User: What chemical problem does this site on a flavodoxin-like domain-containing protein from Chloroflexota pose for a minibinder?

The target sequence is: MRVLMVYASWFGHNREVARIIADRLSPYASHVICAPVTSVTASDTIGCDMLVLGSFTHAHHASWRMRHLVATIPERRLKRMAIAVFGTQTVDERPSGIDDLVNALAERGARLVVPPLRVILPAPDFVPWSKITSAERAKIDAFVQALVHQLETELIGR

The starting binder is: MPGEPSAAEELYDAVLNAPETPDSRGAAEEFLDGMQASEEETFEYFARQIAAYRERQGLPALSREDARELFRAHREAIEEVLARR

Structure prediction before any mutation:
């Protein structure tokens, strides 16, 4: 199983979430790549079995670079990969950047294999004052366990 | 309030002095793009997020004028960061 993790992050919050997830997936996959959205194009998804996308929220929307990546991945590839979404936000309000990504992926027939992870930060994504709280770490742990189950299911169901 | 740094000064310094990474500049560009494209919508979003943060910290709510000053300081810090080479 080859996993690509792509994140959009300003002050490192989504980067940290992505790194926690990638590190914890690593024993269950043959290859895990974790990269910022600024360094990824649609061709980087070639040969990936799982794609995990994480974005901040800006004025109710995901990173436009992340939205562009989703828009440029061929529909056949989106349908083949196991896809998951996470994101950070300060207030648990909808719509958020996560909803942008989920809607864009669903419109293209993507297989979203787990519920999206919403990480609530104590301070906004646009300031450097936040840390991921213990309560949010528990939510990250649950999300990781669900992804591990998907990777194990793909191995067994070969 | 004698001797205390303003919220605007604190935010400006925090953004300006935060560690830079390739992903941080890309995100800063996206935020500045949003401010330039729809300043009023971006300000309203910004002000709500700051208000939620300040309430959680037990800090006094900002007036709309003070929130606008904070928003301008944020933009100025971003512009300074992006101007650096």
């Amino acid at each position: 199983m080859r996993v690509l993790m792509v994140y959009a992050s300003w002050f490192g919050h989504n980067r940290e979430v992505a790194r926690i997830i990638a590190d914890r997936l690593s024993p269950y996959a043959s290859h895990v790549i974790c990269a910022p959205v600024t360094s990824v194009t649609a061709s980087d998804t070639i040969g990936c079995d799982m794609l995990v996308l994480g974005s901040f929220t800006h004025a109710h929307h995901a990173s436009w670079r992340m939205r562009h990546l989703v828009a440029t991945i061929p529909e056949r590839r989106l349908k083949r990969m196991a896809i998951a979404v996470f994101g950070t936000q300060t207030v648990d309000e909808r719509p958020s950047g996560i909803d942008d990504l989920v809607n864009a992926l669903a419109e293209r027939g993507a297989r979203l294999v787990v519920p999206p992870l919403r990480v609530i930060l104590p301070a906004p994504d646009f300031v450097p004052w936040s840390k991921i709280t213990s309560a949010e770490r528990a939510k990250i742990d649950a999300f990781v366990q669900a992804l591990v189950h998907q990777l194990e299911t793909e191995l067994i169901g070969r | 309030m004698p001797g205390e740094p303003s919220a605007a000064e604190e935010l400006y310094d925090a953004v300006l002095n935060a560690p830079e990474t390739p992903d941080s500049r890309g995100a800063a560009e996206e935020f500045l793009d949003g401010m330039q494209a729809s300043e009023e919508e971006t300000f309203e979003y910004f002000a709500r997020q700051i208000a939620a943060y300040r309430e959680r910290q037990g800090l006094p709510a900002l007036s709309r004028e003070d929130a606008r000053e904070l928003f301008r300081a944020h933009r100025e810090a971003i512009e300074e960061v992006l101007a650096r080479r």

Expert: The site is mostly loops, mixing aromatic side chains, such as the target's Trp10, Phe126 and Trp129, with polar ones, such as Ser63 and Glu93. A binder has to cover the rings while leaving nearby polar groups with partners or access to water. All structures and binding outcomes discussed here are computed, not measured.

User: With the starting design as the baseline, what do A27D, E30R and Y45F do?

Expert: Predicted affinity falls sharply. No reliable complex emerges, so only the old contacts offer clues. The binder's Ala27 lies against the target's Trp10 and Phe56, an awkward place for a charge. Its Glu30 hydrogen-bonds to the target's Ser63 and Trp64 backbone, and its Tyr45 to the Thr57 backbone. Arginine reverses the charge and phenylalanine lacks the hydroxyl, so any of these mutations could contribute.

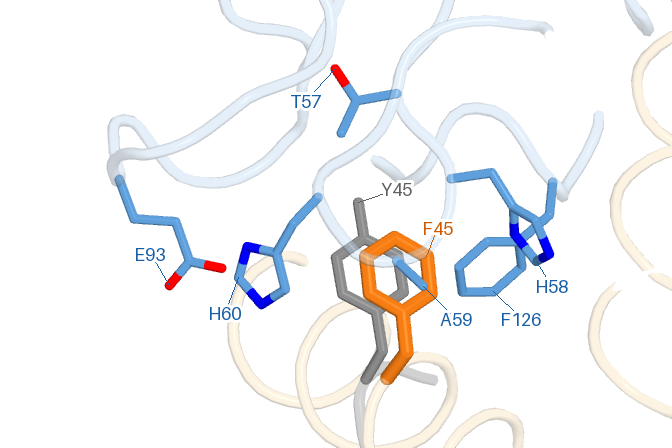
Y45F laid onto the baseline pose near the target's Thr57, His58 and His60, with the old side chain gray, the new one orange and target residues blue. Only one of the repeated predictions is pictured each time, with dashes for its possible hydrogen bonds; the text follows the consensus of the predictions, so the two can differ.

User: What about A27G, E30D and Y53F?

Expert: This variant is predicted to bind more weakly. In the binder's second helix, Gly27 only grazes the target's Trp10 and Phe56, while Asp30 keeps the hydrogen bonds but loses touch with the target's Arg65. The binder's Phe53 retains the tyrosine's contacts. Thinner packing around the target's Trp10 may be the cost.

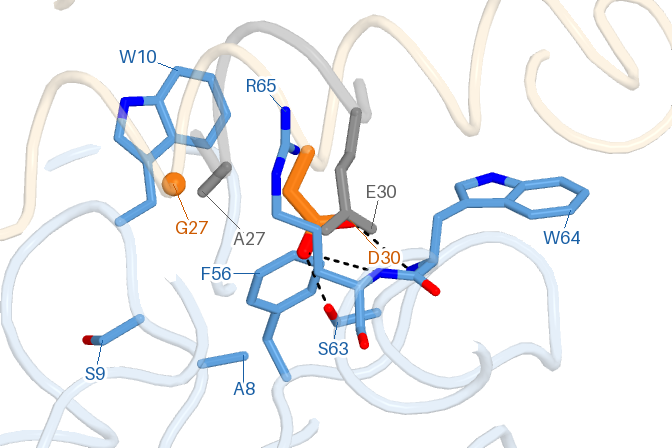
E30D and A27G beside the target's Trp10, Phe56, Ser63 and Trp64.

User: How do R48Y and Q49N fare in the third helix?

Expert: They are predicted to be strongly deleterious, and the binder's placement becomes uncertain. Its Arg48 normally hydrogen-bonds to the target's His60 and pairs with Glu93, a salt bridge tyrosine cannot make. Asparagine may also be too short to reach the target's Pro124 and Phe126 as the binder's Gln49 does.

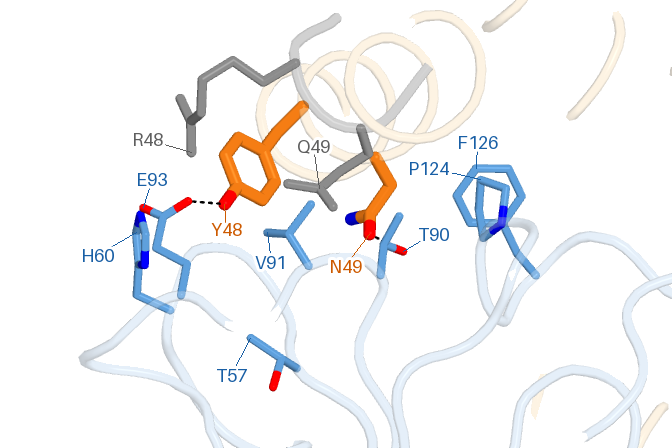
Q49N and R48Y near the target's His60, Glu93, Pro124 and Phe126.

User: And T21D, S24L and L82F?

Expert: The variant ranks far lower, without a dependable docked structure. In the baseline, the binder's Thr21 just brushes the target's Arg15, its Ser24 rests on the target's Trp10, and its Leu82 makes no consistent contact. Leucine might crowd the tryptophan, though its effect is not isolated.

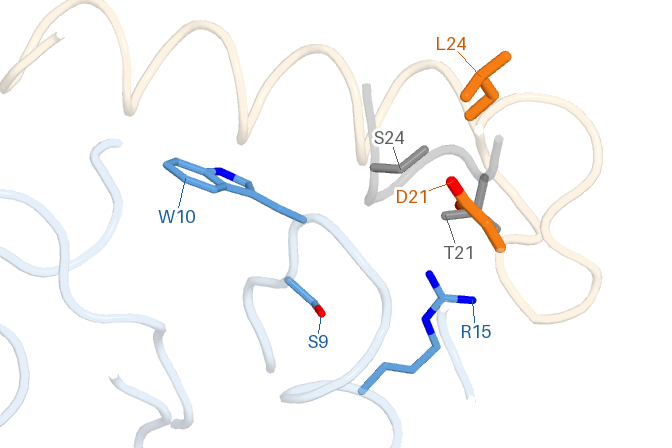
T21D and S24L near the target's Ser9, Trp10 and Arg15.

User: What happens with L11V, E30D and Y53L?

Expert: These are expected to hurt badly, and no trustworthy pose is found. The binder's Leu11 and Tyr53 both touch the target's Trp129, so shrinking them together could uncover that ring. Aspartate at binder position 30 kept its hydrogen bonds earlier, which puts some suspicion on the other mutations.

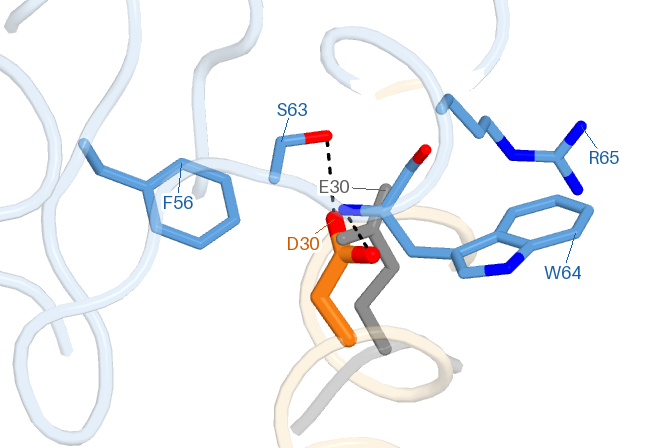
E30D beside the target's Phe56, Ser63, Trp64 and Arg65.

User: What comes of A28Q, E30R and F46Y?

Expert: Predicted binding is much weaker, with the arrangement of the complex unresolved. The binder's Ala28 and Phe46 meet the target's Trp10 and Phe126, respectively, and both mutations add polar bulk against those rings. Arginine at binder position 30 would also face the target's Arg65, where repulsion is plausible.

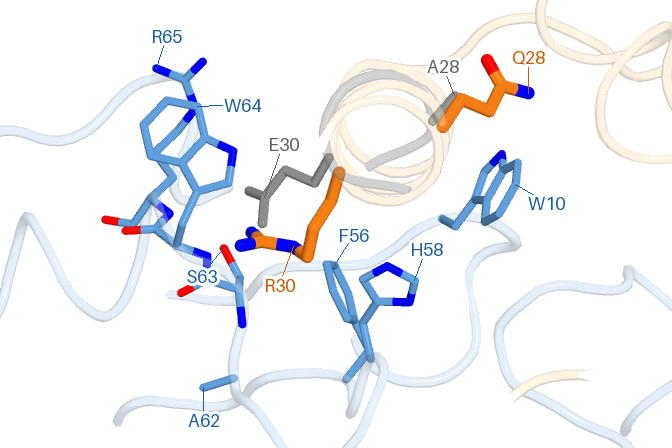
E30R and A28Q laid onto the baseline pose near the target's Trp10, Ser63 and Arg65.

User: What do M35F and Q49E do?

Expert: The pair is predicted to be beneficial and becomes the baseline. In a binder loop, Phe35 reaches the target's Ala59, where methionine had no lasting contact. The binder's Glu49 stays against the target's Pro124 and Phe126 and adds a hydrogen bond to Thr90. The binder's Tyr45 also gains hydrogen bonds to the target's Glu93 and Ala59 backbone. These gains apparently outweigh some lost packing and the like charges of binder Glu49 and target Glu93, but neither mutation can be credited alone.

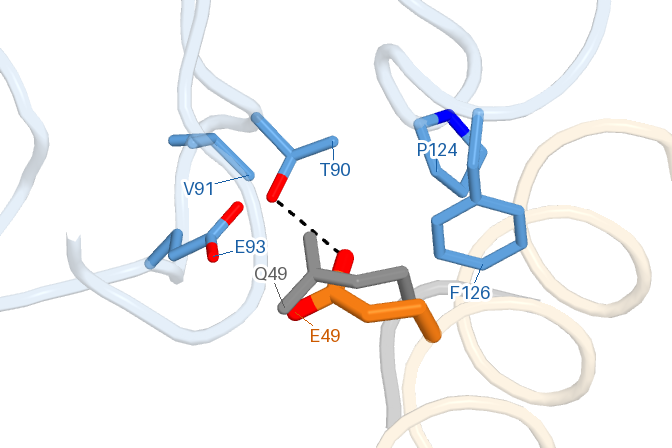
Q49E among the target's Thr90, Glu93, Pro124 and Phe126.

User: From there, how do R48E and R56N fare?

Expert: Predicted affinity falls. The binder loses the hydrogen bonds from Arg48 to the target's His60 and from Arg56 to the Pro122 backbone, and its Tyr45 lets go of the target's Glu93. The shorter replacements probably lack the reach, and binder Glu48 adds negative charge to an already acidic neighborhood.

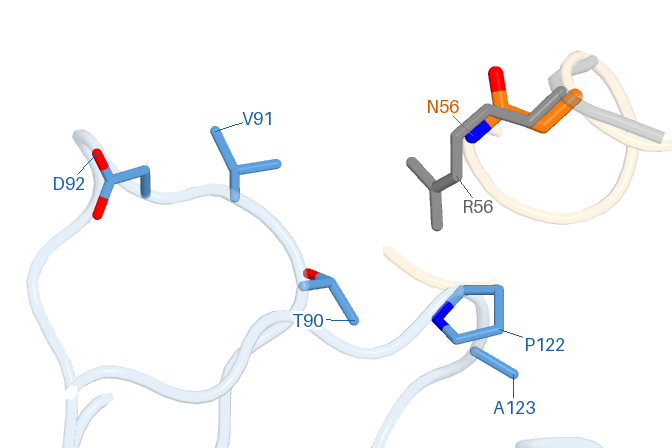
R56N near the target's Thr90 and Pro122.

User: What about P22D with F31L?

Expert: This variant ranks much lower. The binder's Asp22 does gain a salt bridge to the target's Arg15 and a hydrogen bond to Tyr7. However, binder Leu31 loses the phenylalanine's contact with the target's His58, and binder Ser24 and Ala28 come away from the target's Trp10. The new polar bonds seem not to repay the looser packing, which could stem from losing either the ring or the rigid proline.

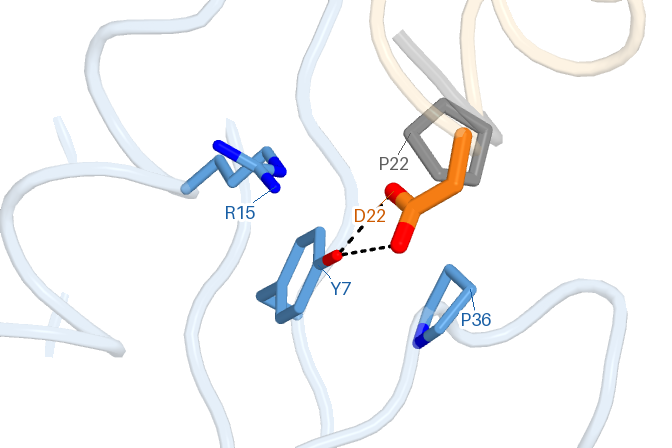
P22D beside the target's Tyr7, Arg15 and Pro36.

User: And A27R with I78V?

Expert: They are predicted to be highly deleterious, leaving no credible binding pose. The binder's Ala27 and Ile78, on separate helices, both touch the target's Trp10. Arginine brings bulk and charge to that nonpolar contact, while valine trims it, and either could spoil the fit.

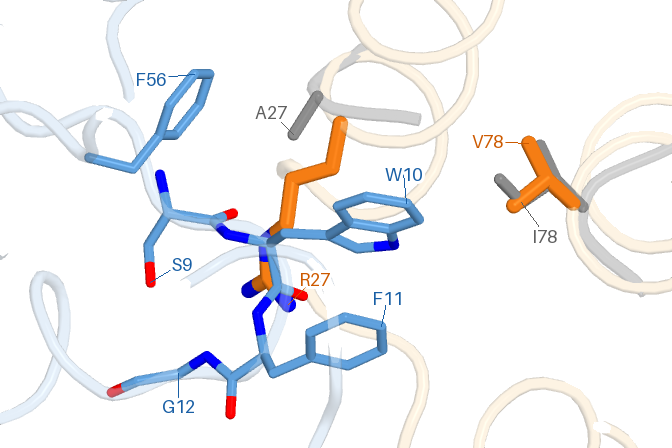
A27R and I78V laid onto the baseline pose around the target's Trp10 and Phe56.

User: How does the binder respond to A18M, A28L and E49L?

Expert: It is predicted to bind far more weakly. Its Met18 touches the target's Phe11 as alanine did, but Leu28 only skims the target's Trp10, and binder Ser24 loses that ring. Binder Leu49 adds contact with the target's Val91 but gives up the Thr90 hydrogen bond, while binder Tyr45 loses its bond to the target's Glu93. Extra hydrophobic bulk appears to be a poor substitute here.

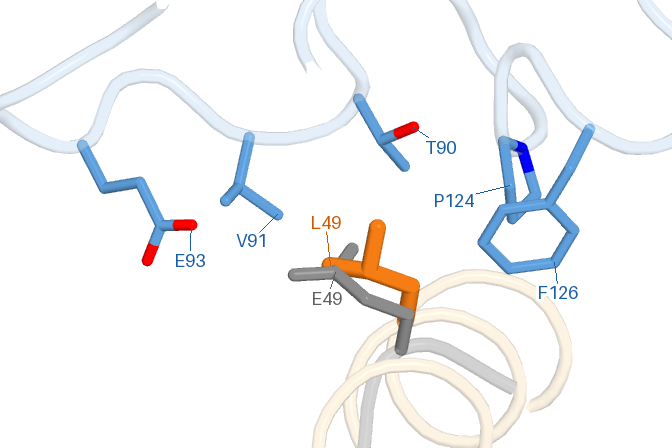
E49L among the target's Thr90, Val91, Glu93 and Phe126.

User: What follows from E30S, F35M and Y45F?

Expert: Predicted affinity drops steeply, and the docking is too uncertain to read. Serine cannot keep the salt bridge that binder Glu30 makes with the target's Arg65 in this baseline. Phenylalanine at binder position 45 cannot hydrogen-bond to the target's Glu93 or Ala59 backbone. Since the starting design docks with Met35, these polar losses are likelier causes.

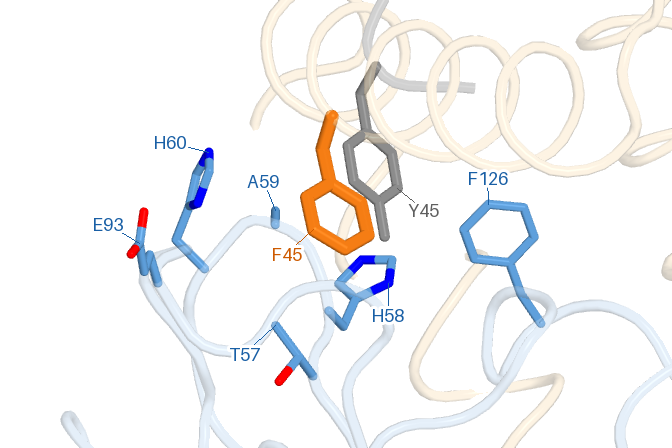
Y45F near the target's His58, Ala59, Glu93 and Phe126.

User: What about A28L, F46M and R56S?

Expert: Together they are expected to hurt considerably. The binder's Leu28 touches the target's Trp10 and Phe11, and its Met46 touches the target's His58 and Phe126. Yet binder Ser56 loses the bond to the target's Pro122 backbone. Binder Ser24 also leaves the target's Trp10, as in the earlier variant with A28L, suggesting that leucine displaces this end of the helix.

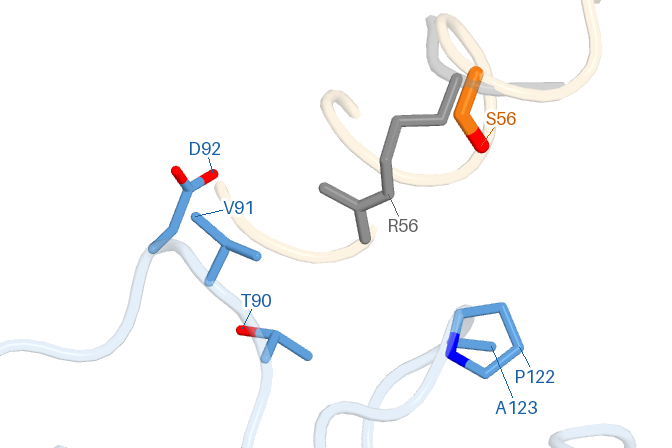
R56S near the target's Thr90 and Pro122.

User: What do F35V, E39L and D66E do?

Expert: This variant is predicted to bind more tightly and is carried forward as the baseline. The binder's Val35 meets the target's Trp64, whereas phenylalanine met Ala59. Nearby, binder Asp33 gains a hydrogen bond to the target's Trp64, and binder Gln36 settles against the target's His61. A smaller side chain may let this loop fit more closely. The binder's Leu39 and Glu66 make no persistent target contacts, though they could act indirectly.

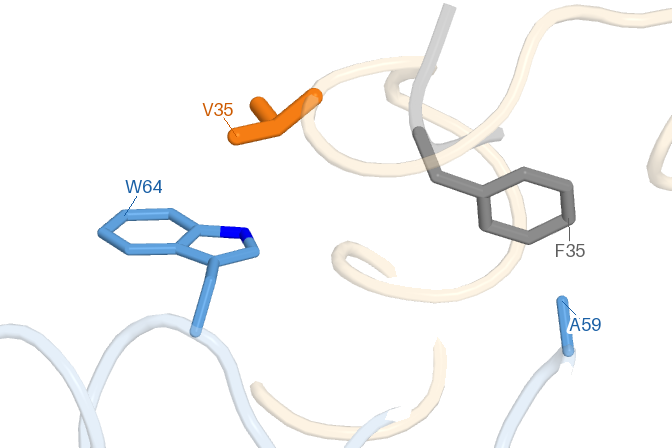
F35V beside the target's Ala59 and Trp64.

User: How do D33E, Q36R and I50N compare with that?

Expert: They rank far lower, and no convincing complex forms in the prediction. Lengthening the binder's Asp33 and Gln36 could disrupt their hydrogen bonds to the target's Trp64 and Ala62 backbone. Asparagine also puts a polar amide where binder Ile50 offers a nonpolar surface to the target's Phe126.

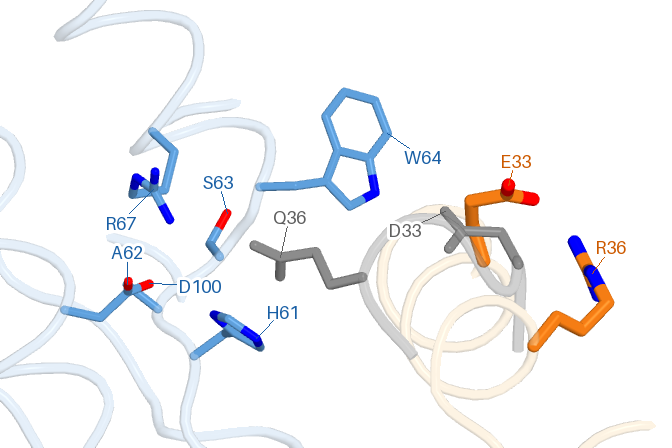
Q36R and D33E laid onto the baseline pose near the target's His61, Ala62 and Trp64.

User: And A14W, V35G and F46I?

Expert: The combination is predicted to be severely deleterious, with no well-defined pose. Tryptophan may not fit where binder Ala14 meets the target's Pro128. Glycine removes the binder side chain touching the target's Trp64, and isoleucine replaces the binder ring against the target's Phe126. Their separate costs are unknown.

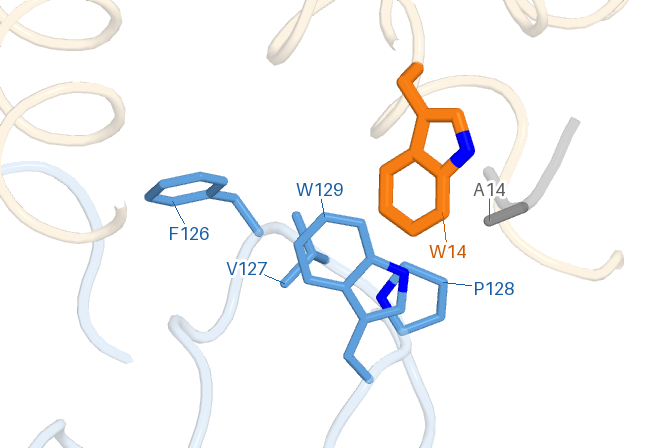
A14W laid onto the baseline pose near the target's Pro128 and Trp129.

User: What happens with L11M, F46I and R56L?

Expert: Predicted affinity falls a long way, and the binder has no reliable placement. Its Leu11 and Phe46 lie against the target's Trp129 and Phe126, and the replacements keep the nonpolar character but change the shape. Leucine's side chain also cannot donate the hydrogen bond that binder Arg56 gives the target's Pro122 backbone.

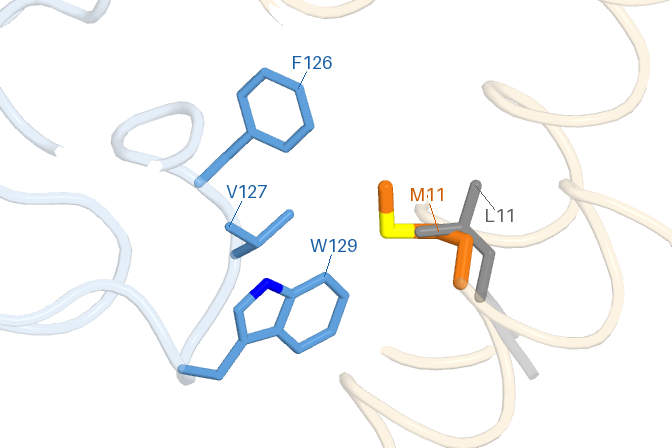
L11M near the target's Val127 and Trp129.

User: What about D23L and Y45T?

Expert: The variant is predicted to bind much more weakly, and its position on the target is unclear. Leucine cannot reproduce the hydrogen bond from binder Asp23 to the target's Thr38. Threonine keeps a hydroxyl, but is probably too short to span the target's His58, His60 and Phe126 and bond to Glu93 as binder Tyr45 does.

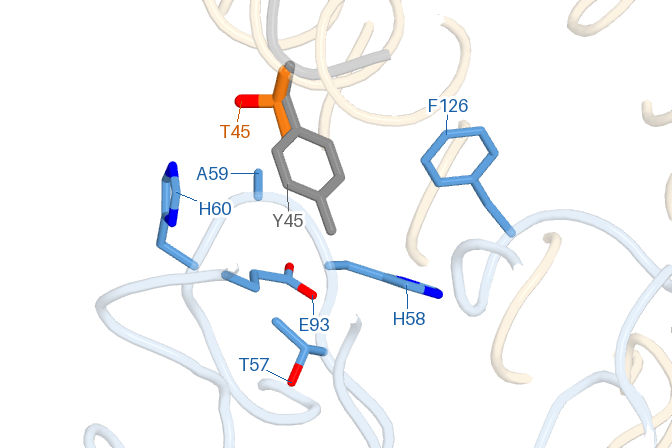
Y45T laid onto the baseline pose near the target's His58, His60, Glu93 and Phe126.

User: Which design ranks highest overall?

Expert: The one carrying M35V, E39L, Q49E and D66E. It ranks far above the start, and its interface is predicted with confidence.

Its sequence is: MPGEPSAAEELYDAVLNAPETPDSRGAAEEFLDGVQASLEETFEYFAREIAAYRERQGLPALSREEARELFRAHREAIEEVLARR

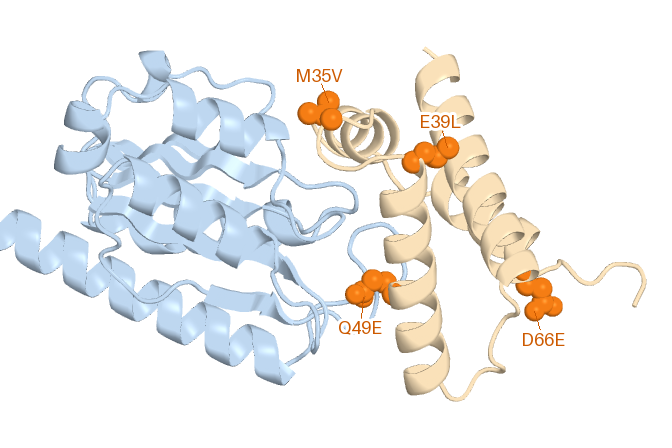
The whole final complex, with the target pale blue, the binder pale orange and the side chains that differ from the start as orange spheres.

User: So what does this target want from a binder?

Expert: The predictions favor close-fitting cover for its aromatic rings, though mutations came in groups and individual preferences remain inferences. The target's Trp10 takes small binder residues, Ser24, Ala27 and Ala28, alongside Phe31, His74 and Ile78. Its Phe126 is surrounded by the binder's Phe31, Tyr45, Phe46, Ile50 and His74, and its Trp129 by the binder's Leu11 and Tyr53.

They also favor polar side chains with the right reach: binder Glu30 for target Ser63 and Arg65, binder Tyr45 for target Glu93, binder Glu49 for target Thr90, and binder Arg48 and Arg56 toward target His60 and Pro122. Near the target's Trp64, the preferred binder has Asp33, a compact Val35 and Gln36.

The changes to avoid, on these predictions, are bulk or charge at binder positions 24, 27 and 28, a positive charge at 30, loss of the rings at 31 and 46, and loss of the hydrogen-bonding groups at 45, 49 and 56.